The target is the signal receiver domain of a two-component system response regulator from an unclassified Synechococcus.

Target sequence: MSSALVAIVDDDPRIQELLGAELTDLDQPHCSYCSADALLTDINNSQPALIFLDVLMPGMGGMECLQHLRQQGFGGAVVMFSALNDAELQEQAKAAGANGWMLKAALFDNVEAVLNRYLPPA

Starting minibinder sequence: GKSIKEIAEEVAEQFAKKVPDEIRKEAEEALEKELEERGDEMTEKDYADAYLVELIEIRKRAEKKAQ

All structures and binding effects here are model predictions, and experiments might show otherwise.

In round 1, the binder is altered by V11→I + Q14→E + T43→S + V53→T. Its predicted grip on the target is greatly loosened, and no reliable complex emerges. In the baseline, here the starting design, Q14 of helix 1 hydrogen-bonds to the backbone of target A83, and V53 of helix 3 rests against target R14, I15 and L18. Adding charge at the first site or polarity at the second could be costly, but neither is tested alone.

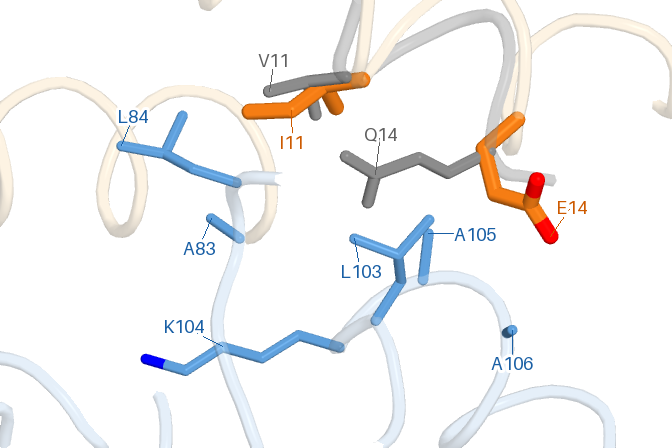
Q14→E and V11→I near target A83, L84, L103 and A105, with old side chains gray, new ones orange and target residues blue. The close-ups each come from a single predicted structure, whose polar contacts are dashed; only those that persist from model to model count as bonds in the text.

When F15→I + K45→E + A48→S + V53→I is introduced in round 2, predicted binding declines sharply, leaving the binder's placement uncertain. Baseline K45, on helix 3, forms salt bridges with target D11 and D54. A glutamate would face these acids with a like charge, making it a plausible culprit among the four.

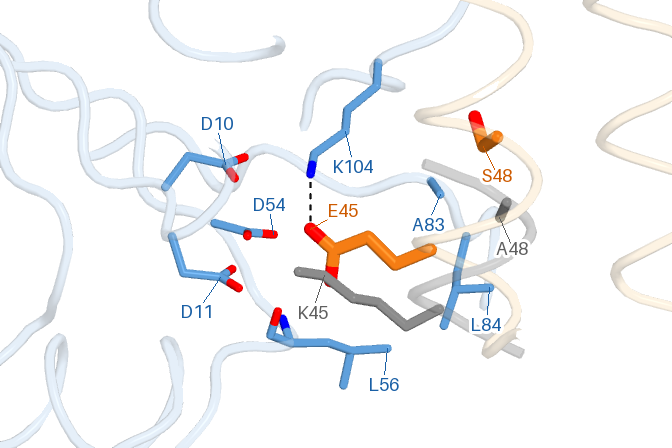
K45→E and A48→S beside target D11, D54, L56 and L84.

In round 3, Q14→S seems to favor complex formation in the model. The glutamine touches target L103 and A105 and hydrogen-bonds to the A83 backbone, whereas serine keeps only the L103 contact. Lost contacts do not explain a gain, though a small, neutral side chain may let helix 1 settle more comfortably. This mutant becomes the baseline.

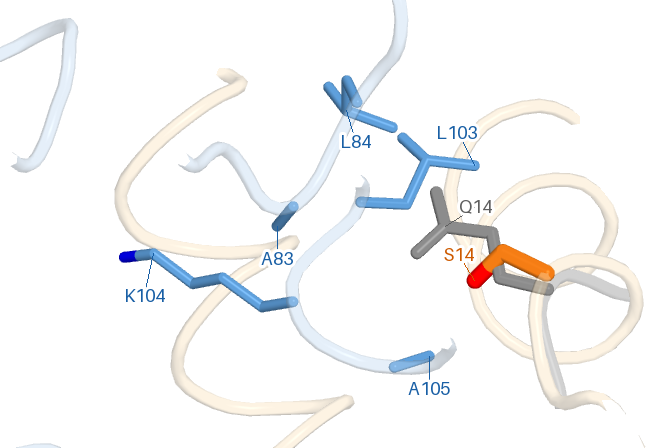
Q14→S near target A83, L103 and A105.

The F15→I + K17→E + D49→E + R59→K mutant of round 4 is expected to bind far less avidly than the baseline, and cannot be placed with confidence. Target D109 normally accepts a hydrogen bond from the backbone of binder K17 and pairs with binder R59, so an acid at 17 may repel it. Binder D49 bridges to target K104 amid target D10, D12 and D54, where a longer acid might fit poorly.

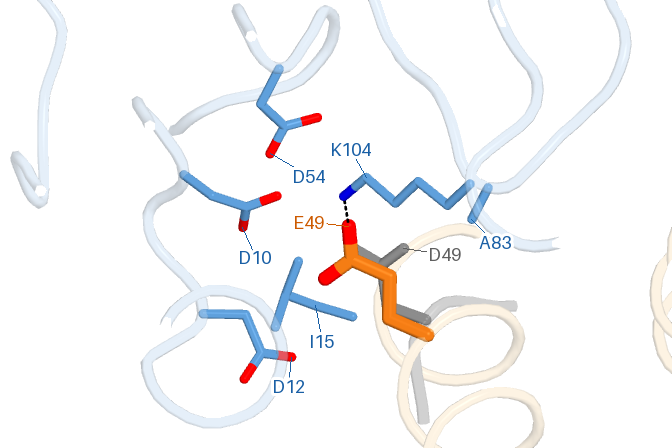
D49→E among target D10, D12, D54 and K104.

In round 5, K17→R is a non-event for predicted binding. Arginine keeps this loop residue's backbone hydrogen bond to target D109 and adds a salt bridge to it. Exposed ion pairs often gain little over contact with water, which may be the case here. The baseline keeps its lysine.

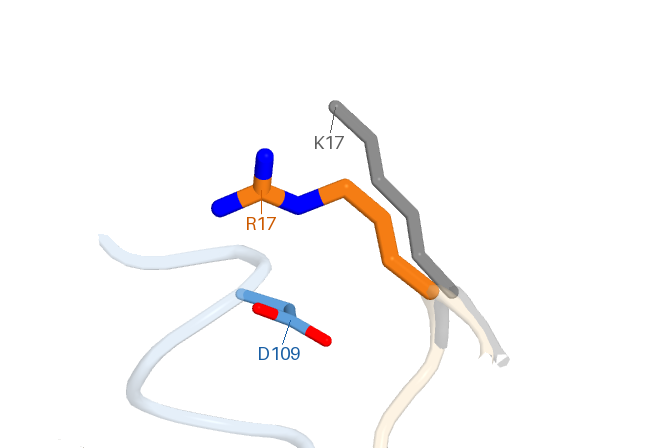
K17→R beside target D109.

Round 6 alters the binder by S14→E + F15→I + V53→S + R59→K. Its computed grip is much weakened, with no dependable binding mode. Serine offers little of the nonpolar surface that binder V53 presents to target I15 and L18, and isoleucine cannot reproduce the flat ring that binder F15 lays on target A105. The damage cannot be assigned to any one mutation.

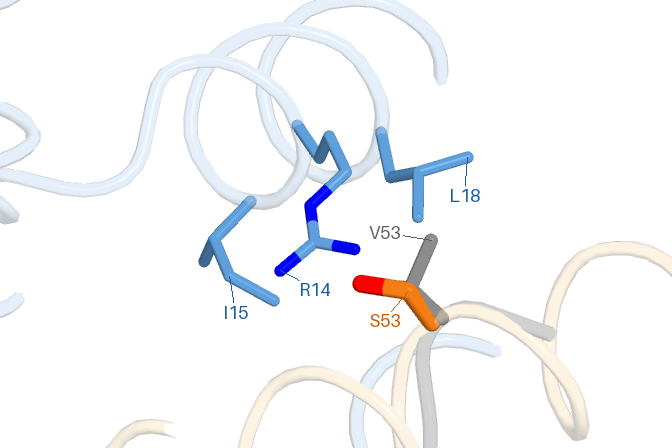
V53→S facing target R14, I15 and L18.

When I7→E is introduced in round 7, predicted binding falls steeply and the complex becomes uncertain. Binder I7, on helix 1, only grazes target L84, so this contact hardly accounts for the loss. The isoleucine may support the binder's own fold, or a charge may be unwelcome so near the leucine.

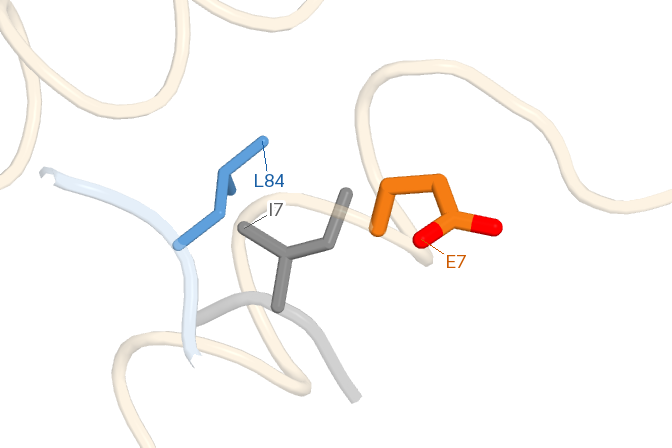
I7→E near target L84.

In round 8, K5→R appears to leave modelled complex formation unaffected. Neither side chain at this helix 1 position makes lasting contact with the target, and the positive charge is conserved. The baseline stands.

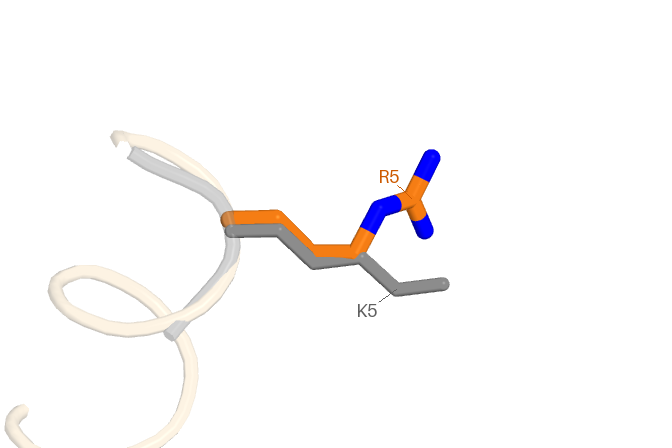
K5→R, with no target residue close enough to be drawn.

The E10→V mutant of round 9 is predicted to bind less avidly than the baseline. On helix 1, glutamate both leans on target L84 and hydrogen-bonds to the backbone of target N85. Valine retains the packing but has no polar group, so the missing bond probably explains the loss.

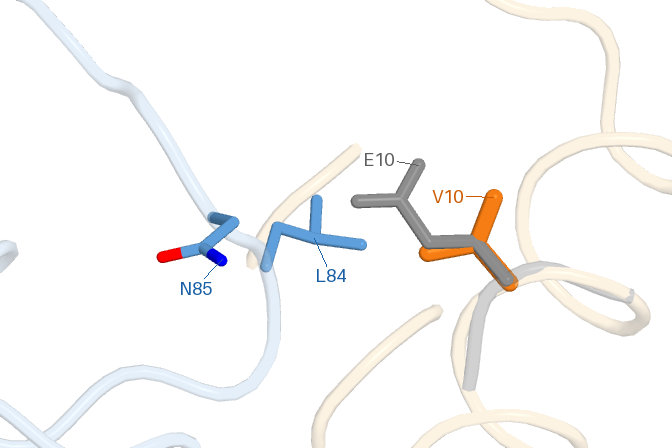
E10→V beside target L84 and N85.

In round 10, F15→I + L52→T + V53→K + A62→S is a heavy loss for predicted binding, yielding no trustworthy arrangement. Binder L52, on helix 3, normally lies against target K104 and A105. Threonine shortens that reach, while lysine at 53 would bring positive charge toward target R14 and its nonpolar neighbors. Either could contribute.

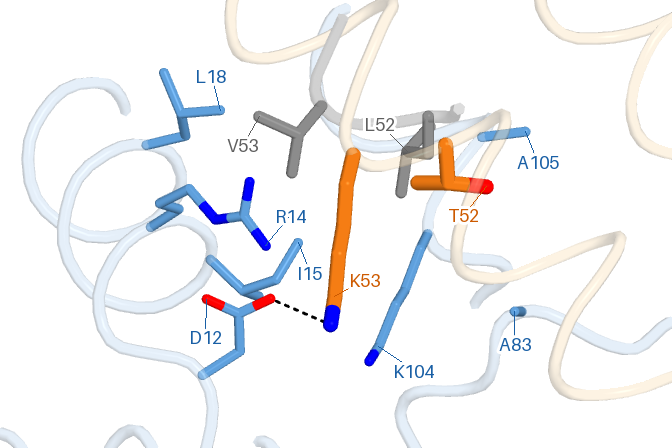
V53→K and L52→T facing target R14, I15, L18, K104 and A105.

In round 11, the binder is altered by I4→V + K17→R + K18→P + E22→S. Its predicted grip is tightened. Binder R17 again adds a salt bridge to target D109, but that made no clear difference alone. Binder positions 4 (helix 1), 18 (loop) and 22 (helix 2) have no persistent target contact before or after. Proline might stiffen the loop in a useful shape, although the credit belongs to the set. All four mutations enter the baseline.

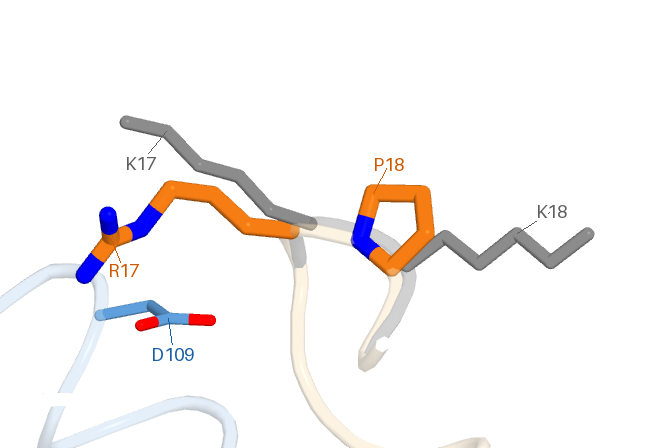
K17→R and K18→P with target D109.

When A16→P is introduced in round 12, computed binding holds steady. Proline lacks an amide hydrogen, so this loop position loses its backbone hydrogen bond to target D109. It still touches D109 and now meets target A106, which may compensate. Binder K45 also comes near the like-charged target K104. The mutation is not kept.

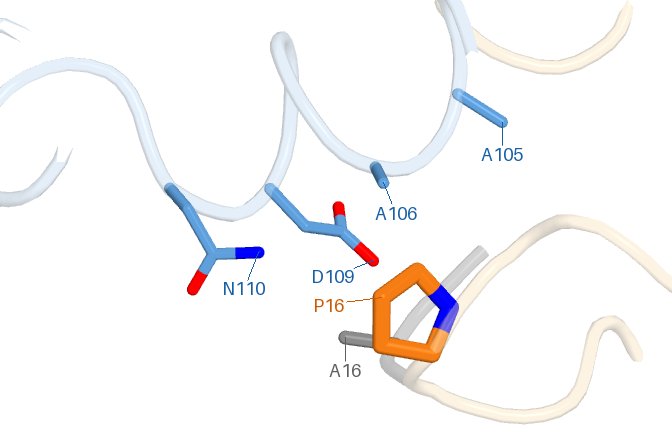
A16→P near target A105, A106, D109 and N110.

In round 13, V11→I + A48→Q + L52→Q + V53→E seems to disfavor complex formation strongly, as the model finds no convincing fit. Binder A48, L52 and V53 form a nonpolar face on helix 3 that meets target L84, A105, I15 and L18. Making all three polar probably spoils this packing, even with target R14 nearby as a possible partner for glutamate.

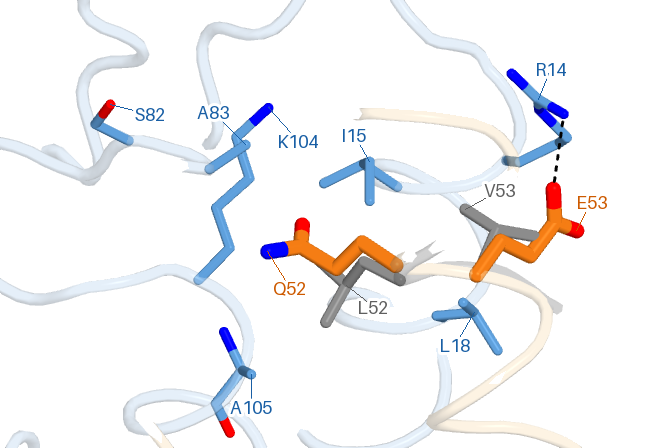
L52→Q and V53→E facing target R14, I15, L18, K104 and A105.

The L52→A mutant of round 14 is expected to bind much less avidly than the baseline. Leucine packs against target K104 and A105, whereas alanine makes no stable target contact, and binder K45 moves near the positive K104. This single mutation suggests that the leucine's bulk fills an important space.

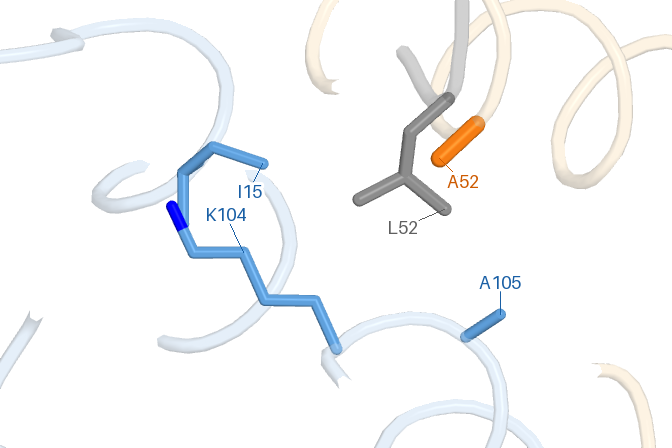
L52→A near target I15, K104 and A105.

In round 15, E44→N + K45→M + E57→N + R59→Q, all on helix 3, is a major loss for predicted binding. Methionine still touches target L56 but gives up the lysine's hydrogen bond to that residue's backbone and its salt bridges to target D11 and D54. Q59 loses the pairing with target D109, N57 only brushes target L18, and N44 loses a faint contact with target L84. Binder E10 and R17 also lose their hydrogen bonds, suggesting that removing the charged anchors together unsettles the wider interface.

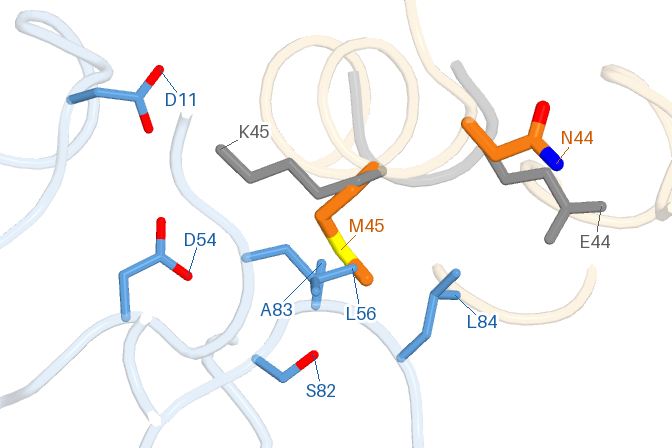
K45→M and E44→N near target D11, D54, L56 and L84.

Round 16 alters the binder by R17→K + A48→L + L52→Y + I56→H. Its modelled grip is severely loosened, and its position is left in doubt. Larger residues at 48 and 52 may crowd target L84, K104 and A105, while histidine is a more polar partner than isoleucine for target L18 and F108. Lysine at 17 served in earlier baselines and is a less likely cause.

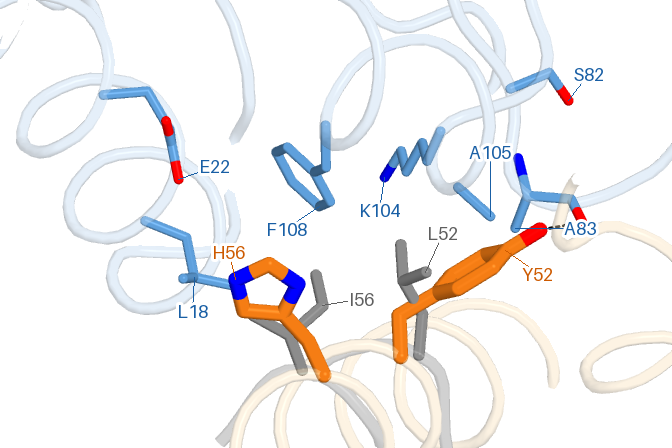
L52→Y and I56→H near target L18, K104, A105 and F108.

The best design is the baseline from round 11, carrying I4→V + Q14→S + K17→R + K18→P + E22→S. It is predicted to bind far better than the starting design, with a confidently modelled interface.

Final sequence: GKSVKEIAEEVAESFARPVPDSIRKEAEEALEKELEERGDEMTEKDYADAYLVELIEIRKRAEKKAQ

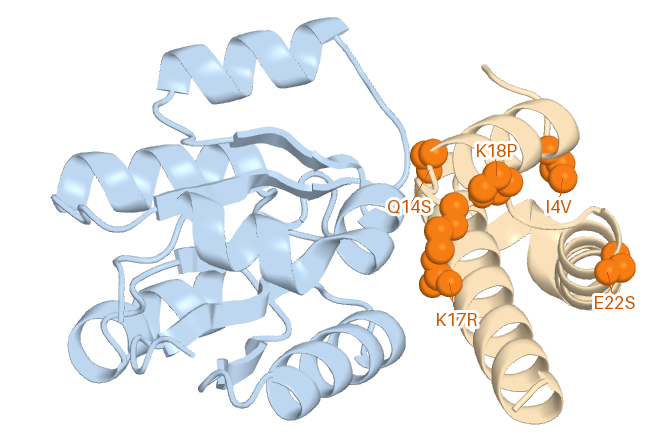
The final complex, with the target pale blue, the binder pale orange and the side chains that differ from the start as orange spheres.

For this target, the predictions favor a closely fitted nonpolar face on binder helix 3: small A48 against target L84, leucine at 52 against target K104 and A105, and V53 and I56 over target I15, L18 and F108. Around it, they favor complementary charges, with binder K45 reaching target D11 and D54, binder D49 meeting target K104, and binder R59 and the loop backbone at 16 and 17 holding target D109. On helix 1, they favor isoleucine at 7, a hydrogen-bonding glutamate at 10 and a small serine at 14.

The clearest changes to avoid, each tested alone, are a charge at binder position 7, loss of the hydrogen bond at 10 and truncation of L52. The predictions also disfavor designs that make the nonpolar face polar or bulkier, remove the positive anchors or replace binder F15, though that evidence comes only from combined mutations.